# Fitting a helical minibinder to a glycine cleavage H protein

How does a small helical protein grip a surface where greasy and charged groups lie side by side? This site on the glycine cleavage system H protein of Plasmodiophora brassicae mixes valines and a tyrosine with carboxylates, a lysine and exposed backbone. Covering the nonpolar groups releases water, but any polar group buried along with them needs a new partner.

Target sequence: MATMLTQRARFAMRAMTASRAWASTKLFTESHEWVDNDNRVGISDFAQSELGDIVYIDLPDVGAKFKKGAVFGSVESVKAASDVYMPVSGEVVEVNDDAKSNPAIVNEDAEGKGWMLKIKADDDAEREKLLNADAYKSHVEK

Starting minibinder, 73 residues: SREAALKMLGYVRQILEKKFGEDEELRELIRERFREMFELAREEPDIPEAFRELFKRIQELYRELEELRREKQ

In silico complex, binder last:
């Protein structure tokens, strides 16, 4: 009995950890944008919590090109507006139409279903200067 | 588009009424401001300008509601 529960708990934890690592391995900017291993771009959970209820998201067209640090779009909430900045240089290959039509998904799952762009990155070396999850957590907790 | 602006306004109204709507004075303010904003959304021919003005008014209304609620406490 105890051995089976222990093995089941380890299996569930390993499966959950692997799934999160695959979907949520992210590098962050100091301005609260992220890019993941699948070249998706969005804003952090901290950023959405600070903005409040998001009501409109302006995203570029597929094919648009941006340098690292360039404004690629904007987010409007009930209390504030914020520009959003490209975490790495790249070309937009997809935009999340679900986020455009239902901006609340960014409040609900900013770092998962609330992704904004998928890009073709120009230079993978640019990721070296971004914050990993632990460094980003320290950045927002200052 | 105009349809997008109207849909956005309906959503914002739901948010604000949930947060502030239990107070009668704040609920009346929401009603009055949204009447004006829906009129703007329906009648402004320049849709991008309508969106900019609507966001400004929404954010000003939010600040006003927060200030009034704080003053009542």
């Amino acid at each position: 009995m105890a051995t089976m529960l222990t093995q089941r708990a380890r299996f569930a934890m390993r499966a959950m950890t692997a799934s999160r690592a695959w979907a949520s391995t992210k590098l962050f900017t100091e301005s609260h944008e992220w890019v993941d291993n699948d070249n998706r771009v969005g804003i952090s959970d901290f950023a959405q919590s600070e903005l409040g209820d998001i009501v409109y998201i302006d995203l570029p067209d597929v094919g648009a090109k941006f340098k690292k640090g360039a404004v690629f779009g904007s987010v409007e909430s009930v209390k504030a507006a914020s520009d959003v900045y490209m975490p790495v240089s790249g070309e937009v290959v997809e935009v999340n139409d679900d986020a455009k039509s239902n901006p609340a998904i960014v409040n609900e799952d900013a770092e998962g279903k609330g992704w904004m762009l998928k890009i073709k990155a120009d230079d993978d070396a640019e990721r070296e200067k971004l914050l990993n999850a632990d460094a980003y957590k320290s950045h927002v907790e200052k | 588009s105009r349809e997008a602006a109207l849909k956005m306004l309906g959503y914002v109204r739901q948010i604000l009424e949930k947060k502030f709507g239990e107070d009668e004075e704040l609920r009346e303010l929401i009603r009055e401001r949204f009447r004006e904003m829906f009129e703007l959304a329906r009648e402004e021919p320049d849709i991008p300008e309508a969106f900019r003005e609507l966001f400004k008014r929404i954010q000003e209304l939010y600040r006003e509601l927060e200030e009034l609620r704080r003053e009542k406490q």

All structures and binding outcomes here are predicted by computation, and none has been measured.

At the outset, binder helix 1 lies against target Asp53, Val55 and Val78, while helix 3 meets Tyr56 and the stretch from Glu76 to Ala80. Each trial makes one or more substitutions in the baseline, the best design so far.

## Trial 1

What does Phe34→Ile, in binder helix 2, do to the starting design?

Result: Predicted binding is stronger. Neither side chain makes steady contact with the target, but elsewhere binder Lys7 gains a hydrogen bond to the backbone of target Ser101. The smaller residue may change how the helices settle together, an indirect effect at most. Ile34 enters the baseline.

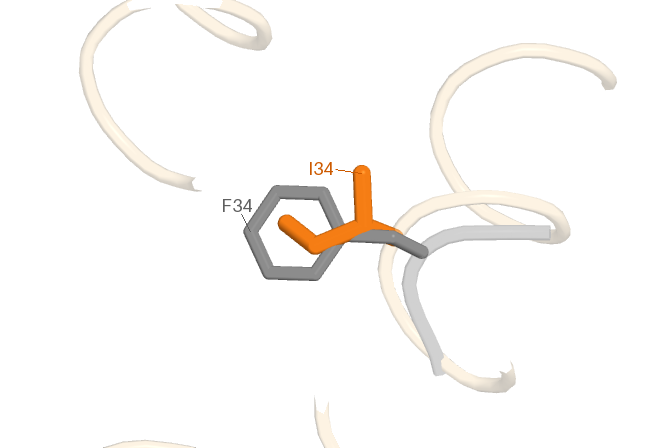
Phe34→Ile, with the old side chain gray and the new one orange; target residues, blue in these close-ups, are too distant to appear here. The close-ups each come from a single predicted structure, whose polar contacts are dashed; the discussion ignores those that don't recur across predictions.

## Trial 2

How does helix 1 take Tyr11→Trp + Ile15→Trp?

Result: The design is predicted to bind much worse, with no reliable placement on the target. In the baseline, binder Tyr11 rests on target Val55, and Ile15 on Asp53 and Val78. Two bulky indoles a turn apart probably crowd this face, though their separate effects are unresolved here.

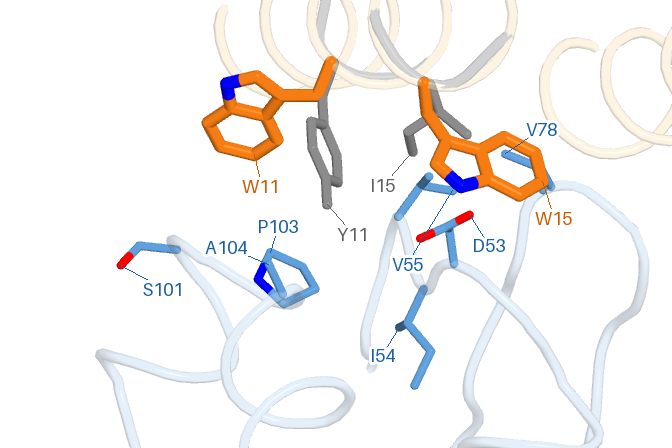
Tyr11→Trp + Ile15→Trp laid onto the earlier pose, near target Asp53, Val55, Val78 and Pro103.

## Trial 3

What follows from Tyr11→Phe + Gln59→His, in helices 1 and 3?

Result: Predicted affinity increases. Binder Phe11 keeps target Val55 and adds Pro103, nonpolar neighbors that plausibly suit a ring without a hydroxyl. Binder Met8 also gains contact with target Tyr56.

His59 preserves the glutamine's hydrogen bond to the target Ser77 backbone and its packing against Lys79 and Ala80, while giving up bonds to Glu76 and the Ala80 backbone. Neither substitution can be credited alone, and both are carried forward.

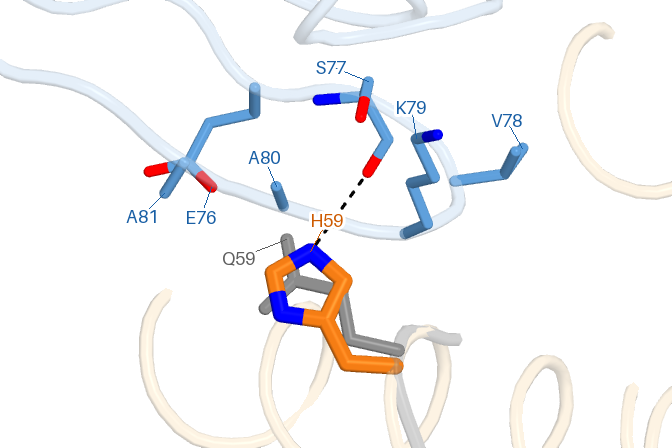
Gln59→His beside target residues Glu76 through Ala81.

## Trial 4

What is the effect of Gln14→Glu + Arg69→Gln, in helices 1 and 3?

Result: Predicted affinity is far lower, and the binder's position becomes uncertain. Neither original residue touches the target steadily, so contacts do not explain this. The pair makes the binder more negative, which might matter near the target's carboxylates. The baseline stands.

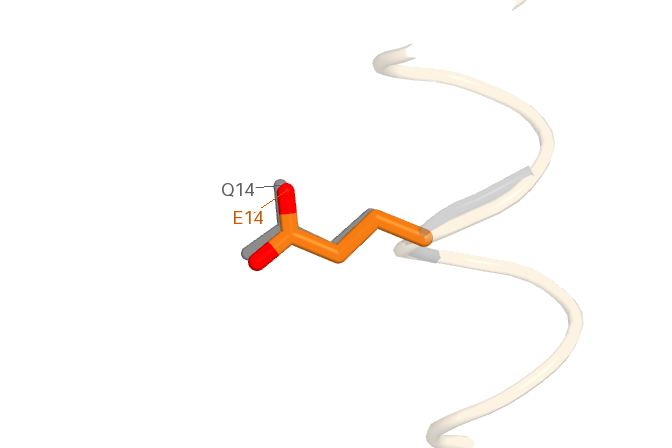
Gln14→Glu laid onto the earlier pose, with no target residue close enough to draw.

## Trial 5

How does the design fare with Lys7→Ser + Lys19→Tyr, both in helix 1?

Result: Predicted binding is much weaker, and no convincing pose emerges. Binder Lys7 had bonded to the target Ser101 backbone, and Lys19 had formed a salt bridge with target Asp53. Serine is short and tyrosine uncharged, so neither is a like replacement, but which matters more is unknown.

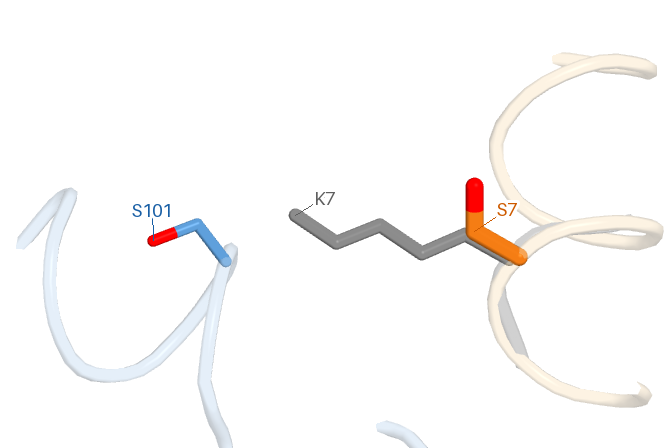
Lys7→Ser laid onto the earlier pose, near target Ser101.

## Trial 6

What happens with Val12→Ile + Leu16→Ile, a turn apart on helix 1?

Result: The pair is computed to be strongly unfavorable, leaving the pose in doubt. In the baseline, binder Val12 touches target Val55, and Leu16 touches Val78. Both positions stay hydrophobic, so shape is the likelier problem: one gains a carbon, and the other moves its branch next to the backbone.

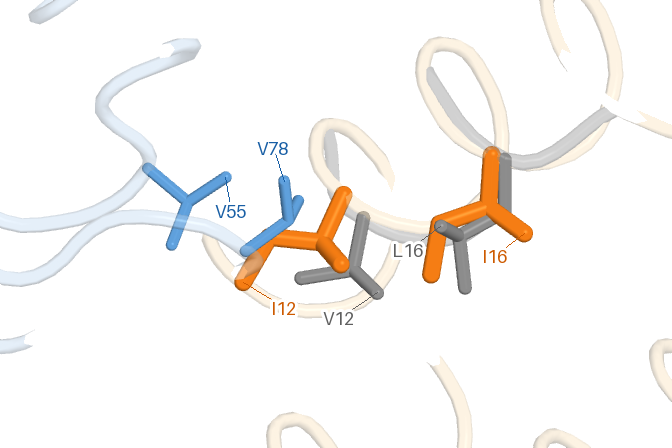
Val12→Ile + Leu16→Ile laid onto the earlier pose, with target Val55 and Val78.

## Trial 7

And if the combination is Leu16→Ile + Phe55→Tyr?

Result: This variant is predicted to bind far worse and cannot be placed with confidence. Binder Phe55, on helix 3, had lain against target Tyr56 and Glu76, where an added hydroxyl may not fit. However, Ile16 recurs from the previous trial and could account for the loss by disturbing the fit at target Val78.

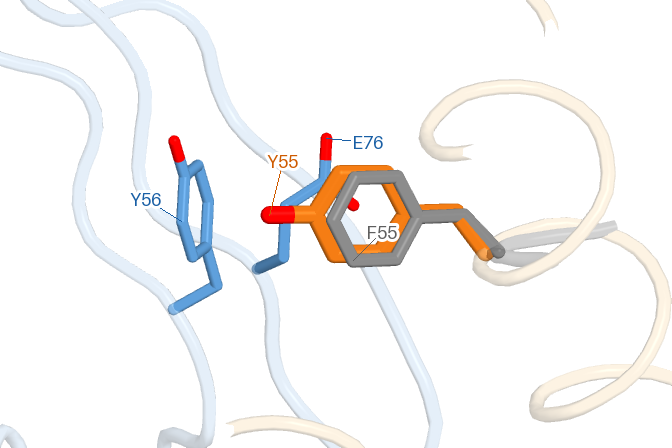
Phe55→Tyr laid onto the earlier pose, beside target Tyr56 and Glu76.

## Trial 8

Where does Met8→Ile + Lys19→Glu take helix 1?

Result: Predicted affinity decreases sharply, with no dependable pose. Flexible binder Met8 had spanned target Val55 and Tyr56, which the shorter isoleucine may struggle to do. Glu19 would put a negative charge where lysine paired with target Asp53. Either could be responsible.

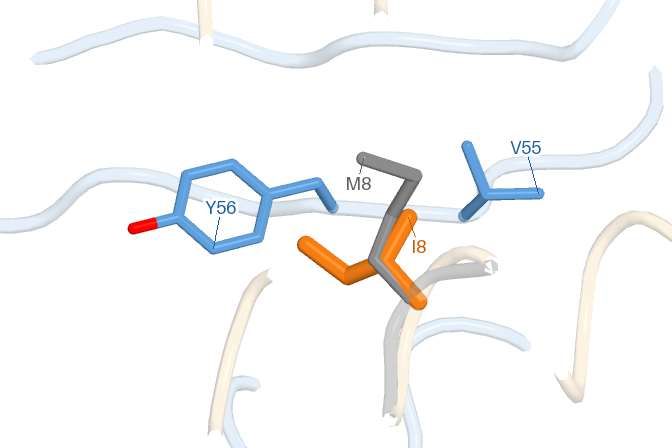
Met8→Ile laid onto the earlier pose, against target Val55 and Tyr56.

## Trial 9

What comes of Lys19→Asn + Phe55→Lys, in helices 1 and 3?

Result: The change is computed to be highly unfavorable, and the docking is unresolved. Binder Asn19 cannot form a salt bridge with target Asp53. Binder Lys55 could in principle pair with target Glu76, but it removes the ring that covered Tyr56. Lost packing and lost charge pairing are both plausible causes.

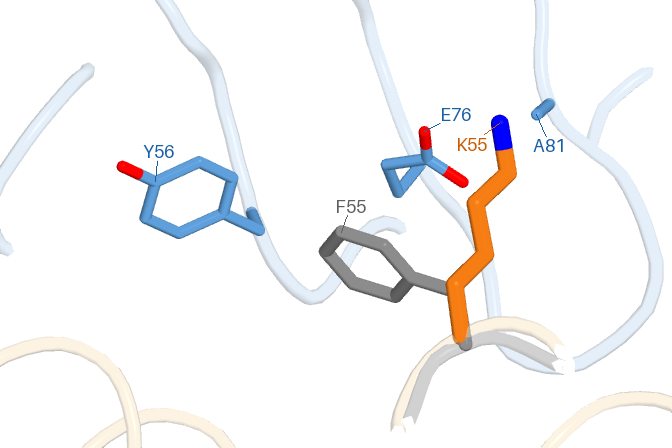
Phe55→Lys laid onto the earlier pose, near target Tyr56, Glu76 and Ala81.

## Trial 10

What does Lys7→Pro do on its own?

Result: Predicted binding is far weaker. The hydrogen bond to the target Ser101 backbone disappears, and binder Pro7 makes no lasting contact. Proline also lacks the amide hydrogen that a helix uses, so it may distort helix 1 just before Met8 and Phe11. The baseline is unchanged.

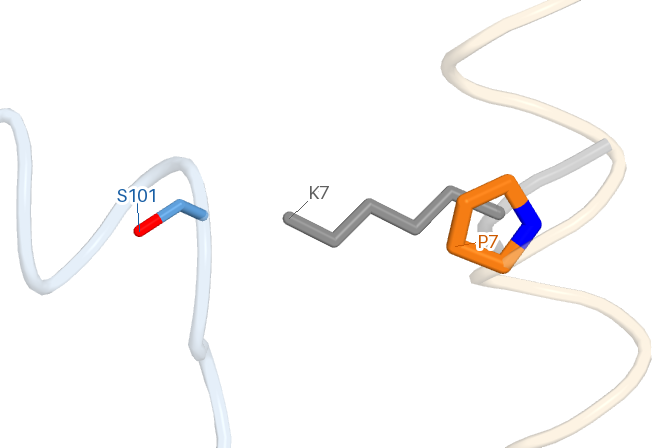
Lys7→Pro near target Ser101.

## Trial 11

How do the two methionines of Phe11→Met + Leu16→Met perform in helix 1?

Result: Predicted affinity is much lower, and no pose can be trusted. Binder Phe11 had covered target Val55 and Pro103, while Leu16 met Val78. Methionine is nonpolar too, but its flexible, unbranched chain may reproduce neither the flat ring nor the leucine's fork.

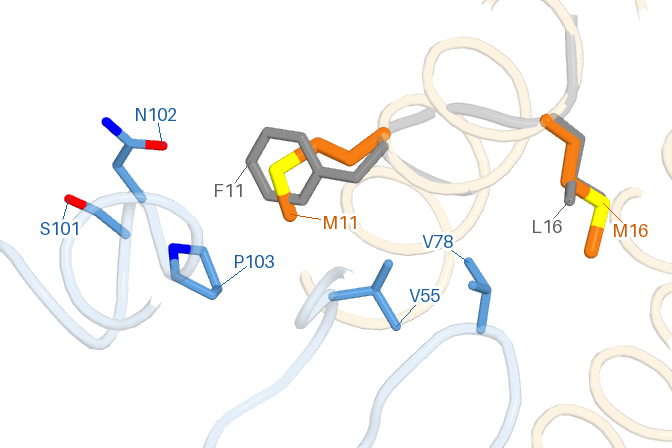
Phe11→Met + Leu16→Met laid onto the earlier pose, near target Val55, Val78 and Pro103.

## Trial 12

What should we expect from Lys7→Tyr + His59→Glu?

Result: The binder is predicted to bind much worse, and it adopts a different pose. Binder Tyr7 now hydrogen-bonds to target Asp53 and lies against it and Val55, in place of lysine's bond to Ser101. Binder Glu59 keeps none of histidine's contacts with target Ser77, Lys79 and Ala80. Repulsion from target Glu76 may contribute, and the new tyrosine contacts evidently do not compensate.

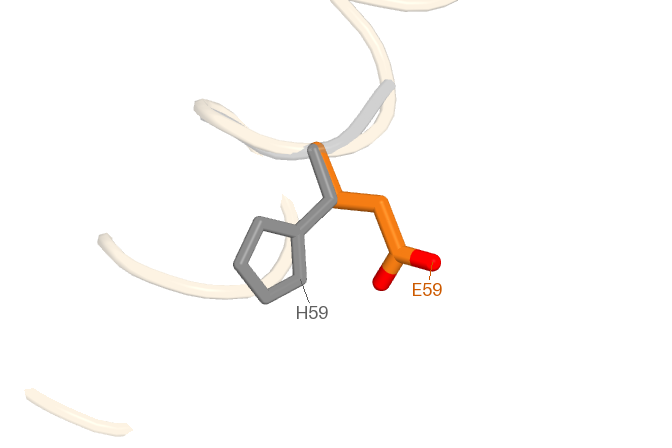
His59→Glu with the old binder laid onto the new pose, where no target residue is close enough to draw.

## Trial 13

What about Lys7→Gly + His59→Asn at the same positions?

Result: Predicted affinity decreases steeply, and the binding mode is uncertain. Binder Gly7 has no side chain to offer target Ser101 and tends to loosen a helix. Asn59 may be too short to reach the target Ser77 backbone while covering Lys79 and Ala80. The two effects cannot be separated.

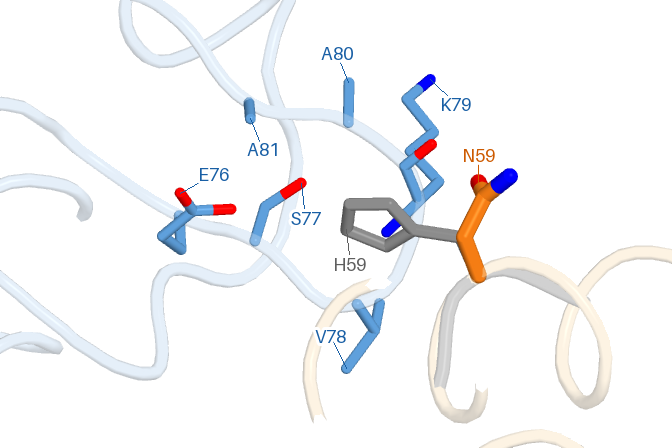
Lys7→Gly + His59→Asn is represented by its His59→Asn substitution, laid onto the earlier pose beside target Glu76 through Ala81.

## Trial 14

How does Lys7→Ala + Arg31→Glu, in helices 1 and 2, compare with the baseline?

Result: Predicted affinity is higher. Binder Ala7 gives up the bond to target Ser101, and position 31 has no steady target contact before or after, so contacts do not explain the gain. That bond is dispensable in this pairing. Alanine favors helices more than proline, glycine, serine or tyrosine, which may help, but Glu31 could equally be responsible. Both join the baseline.

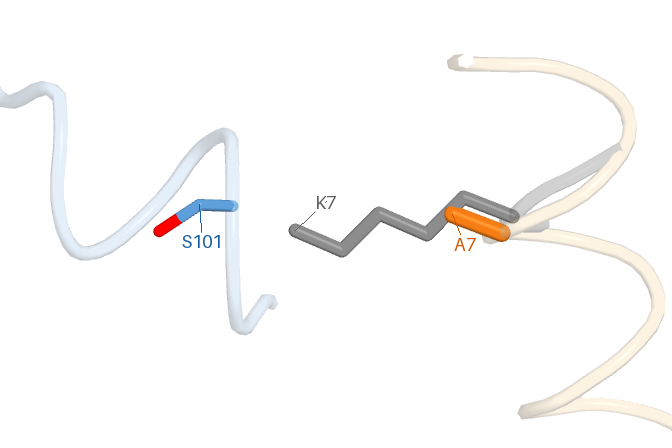
Lys7→Ala near target Ser101.

## Trial 15

What does Ile15→Val do in helix 1?

Result: Predicted binding is essentially unchanged. Binder Val15 touches target Asp53 and Val78 just as isoleucine does, suggesting that the extra carbon contributes little. The baseline keeps Ile15.

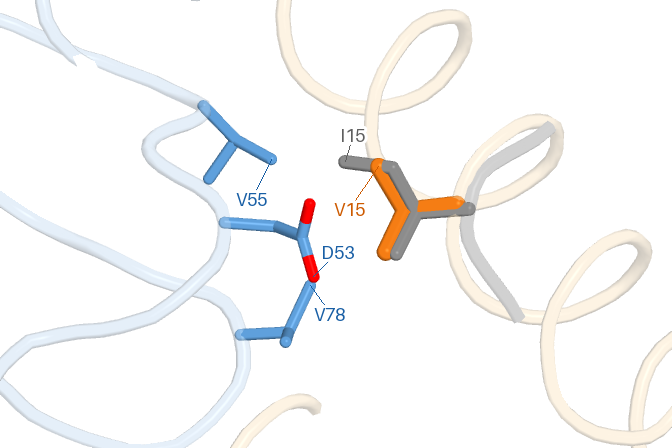
Ile15→Val among target Asp53, Val55 and Val78.

## Trial 16

And what does Ile15→Trp do by itself?

Result: The substitution is computed to be very unfavorable. Binder Trp15 still meets target Asp53 and Val78 and adds a hydrogen bond to Asp53, while binder Val12 gains contact with Val78. Yet binder His59 loses target Lys79. The large ring probably shifts the fit of both helices, and it may also have contributed to the loss in trial 2. Ile15 stays.

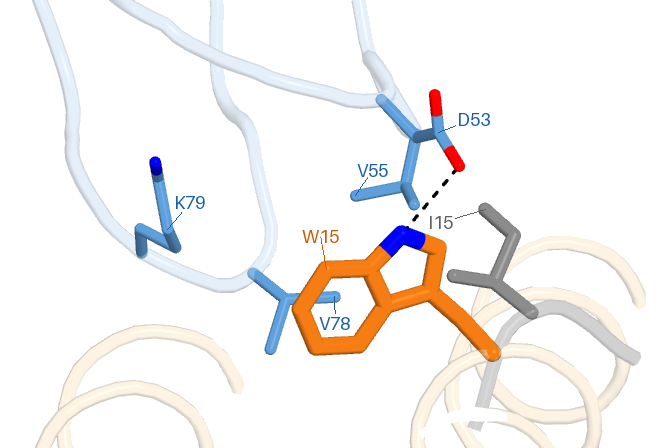
Ile15→Trp among target Asp53, Val55, Val78 and Lys79.

## What the target asks of a binder

The best design comes from trial 14 and carries Lys7→Ala + Tyr11→Phe + Arg31→Glu + Phe34→Ile + Gln59→His. Its predicted binding is much stronger than that of the starting design, and its interface is modelled with confidence.

Final sequence: SREAALAMLGFVRQILEKKFGEDEELRELIEERIREMFELAREEPDIPEAFRELFKRIHELYRELEELRREKQ

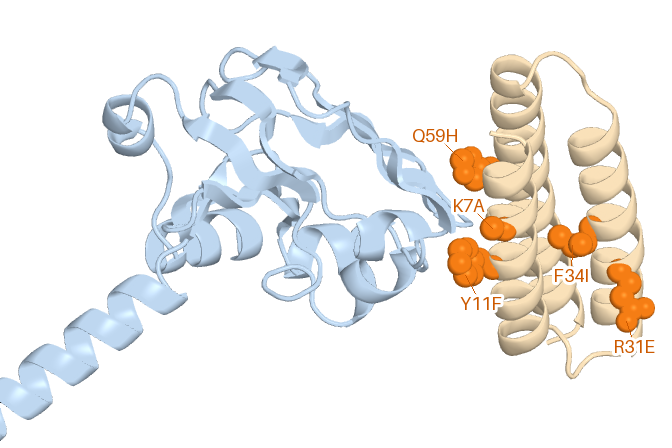
The final complex, with the target pale blue, the binder pale orange and side chains that differ from the start as orange spheres.

The predictions favor a closely fitted nonpolar face. On binder helix 1, Met8, Phe11 and Val12 cover target Val55, with Met8 extending to Tyr56 and Phe11 to Pro103. Position 15 suits a compact branched residue, isoleucine or valine, against target Asp53 and Val78, and Leu16 also meets Val78.

On helix 3, the aromatic Phe51 and Phe55 cover target Tyr56, while Ile58 and Tyr62 rest on Val78; of these, only Phe55 was varied. Position 59 appears to want histidine or glutamine, able to bond to the target Ser77 backbone while lying against Lys79 and Ala80. Binder Lys19 is worth keeping provisionally: every variant replacing it has much lower predicted affinity, but each carries a second substitution, and its salt bridge is not a steady feature of the final model.

The predictions argue most directly against proline at binder position 7 and tryptophan at 15. With less certainty, since these were tested in pairs, they discourage reshaping Leu16, replacing the phenylalanines at 11 and 55, placing glutamate or asparagine at 59, and combining Glu14 with Gln69. Overall they favor side chains that fit the site and support the helices over those that merely add a hydrogen bond.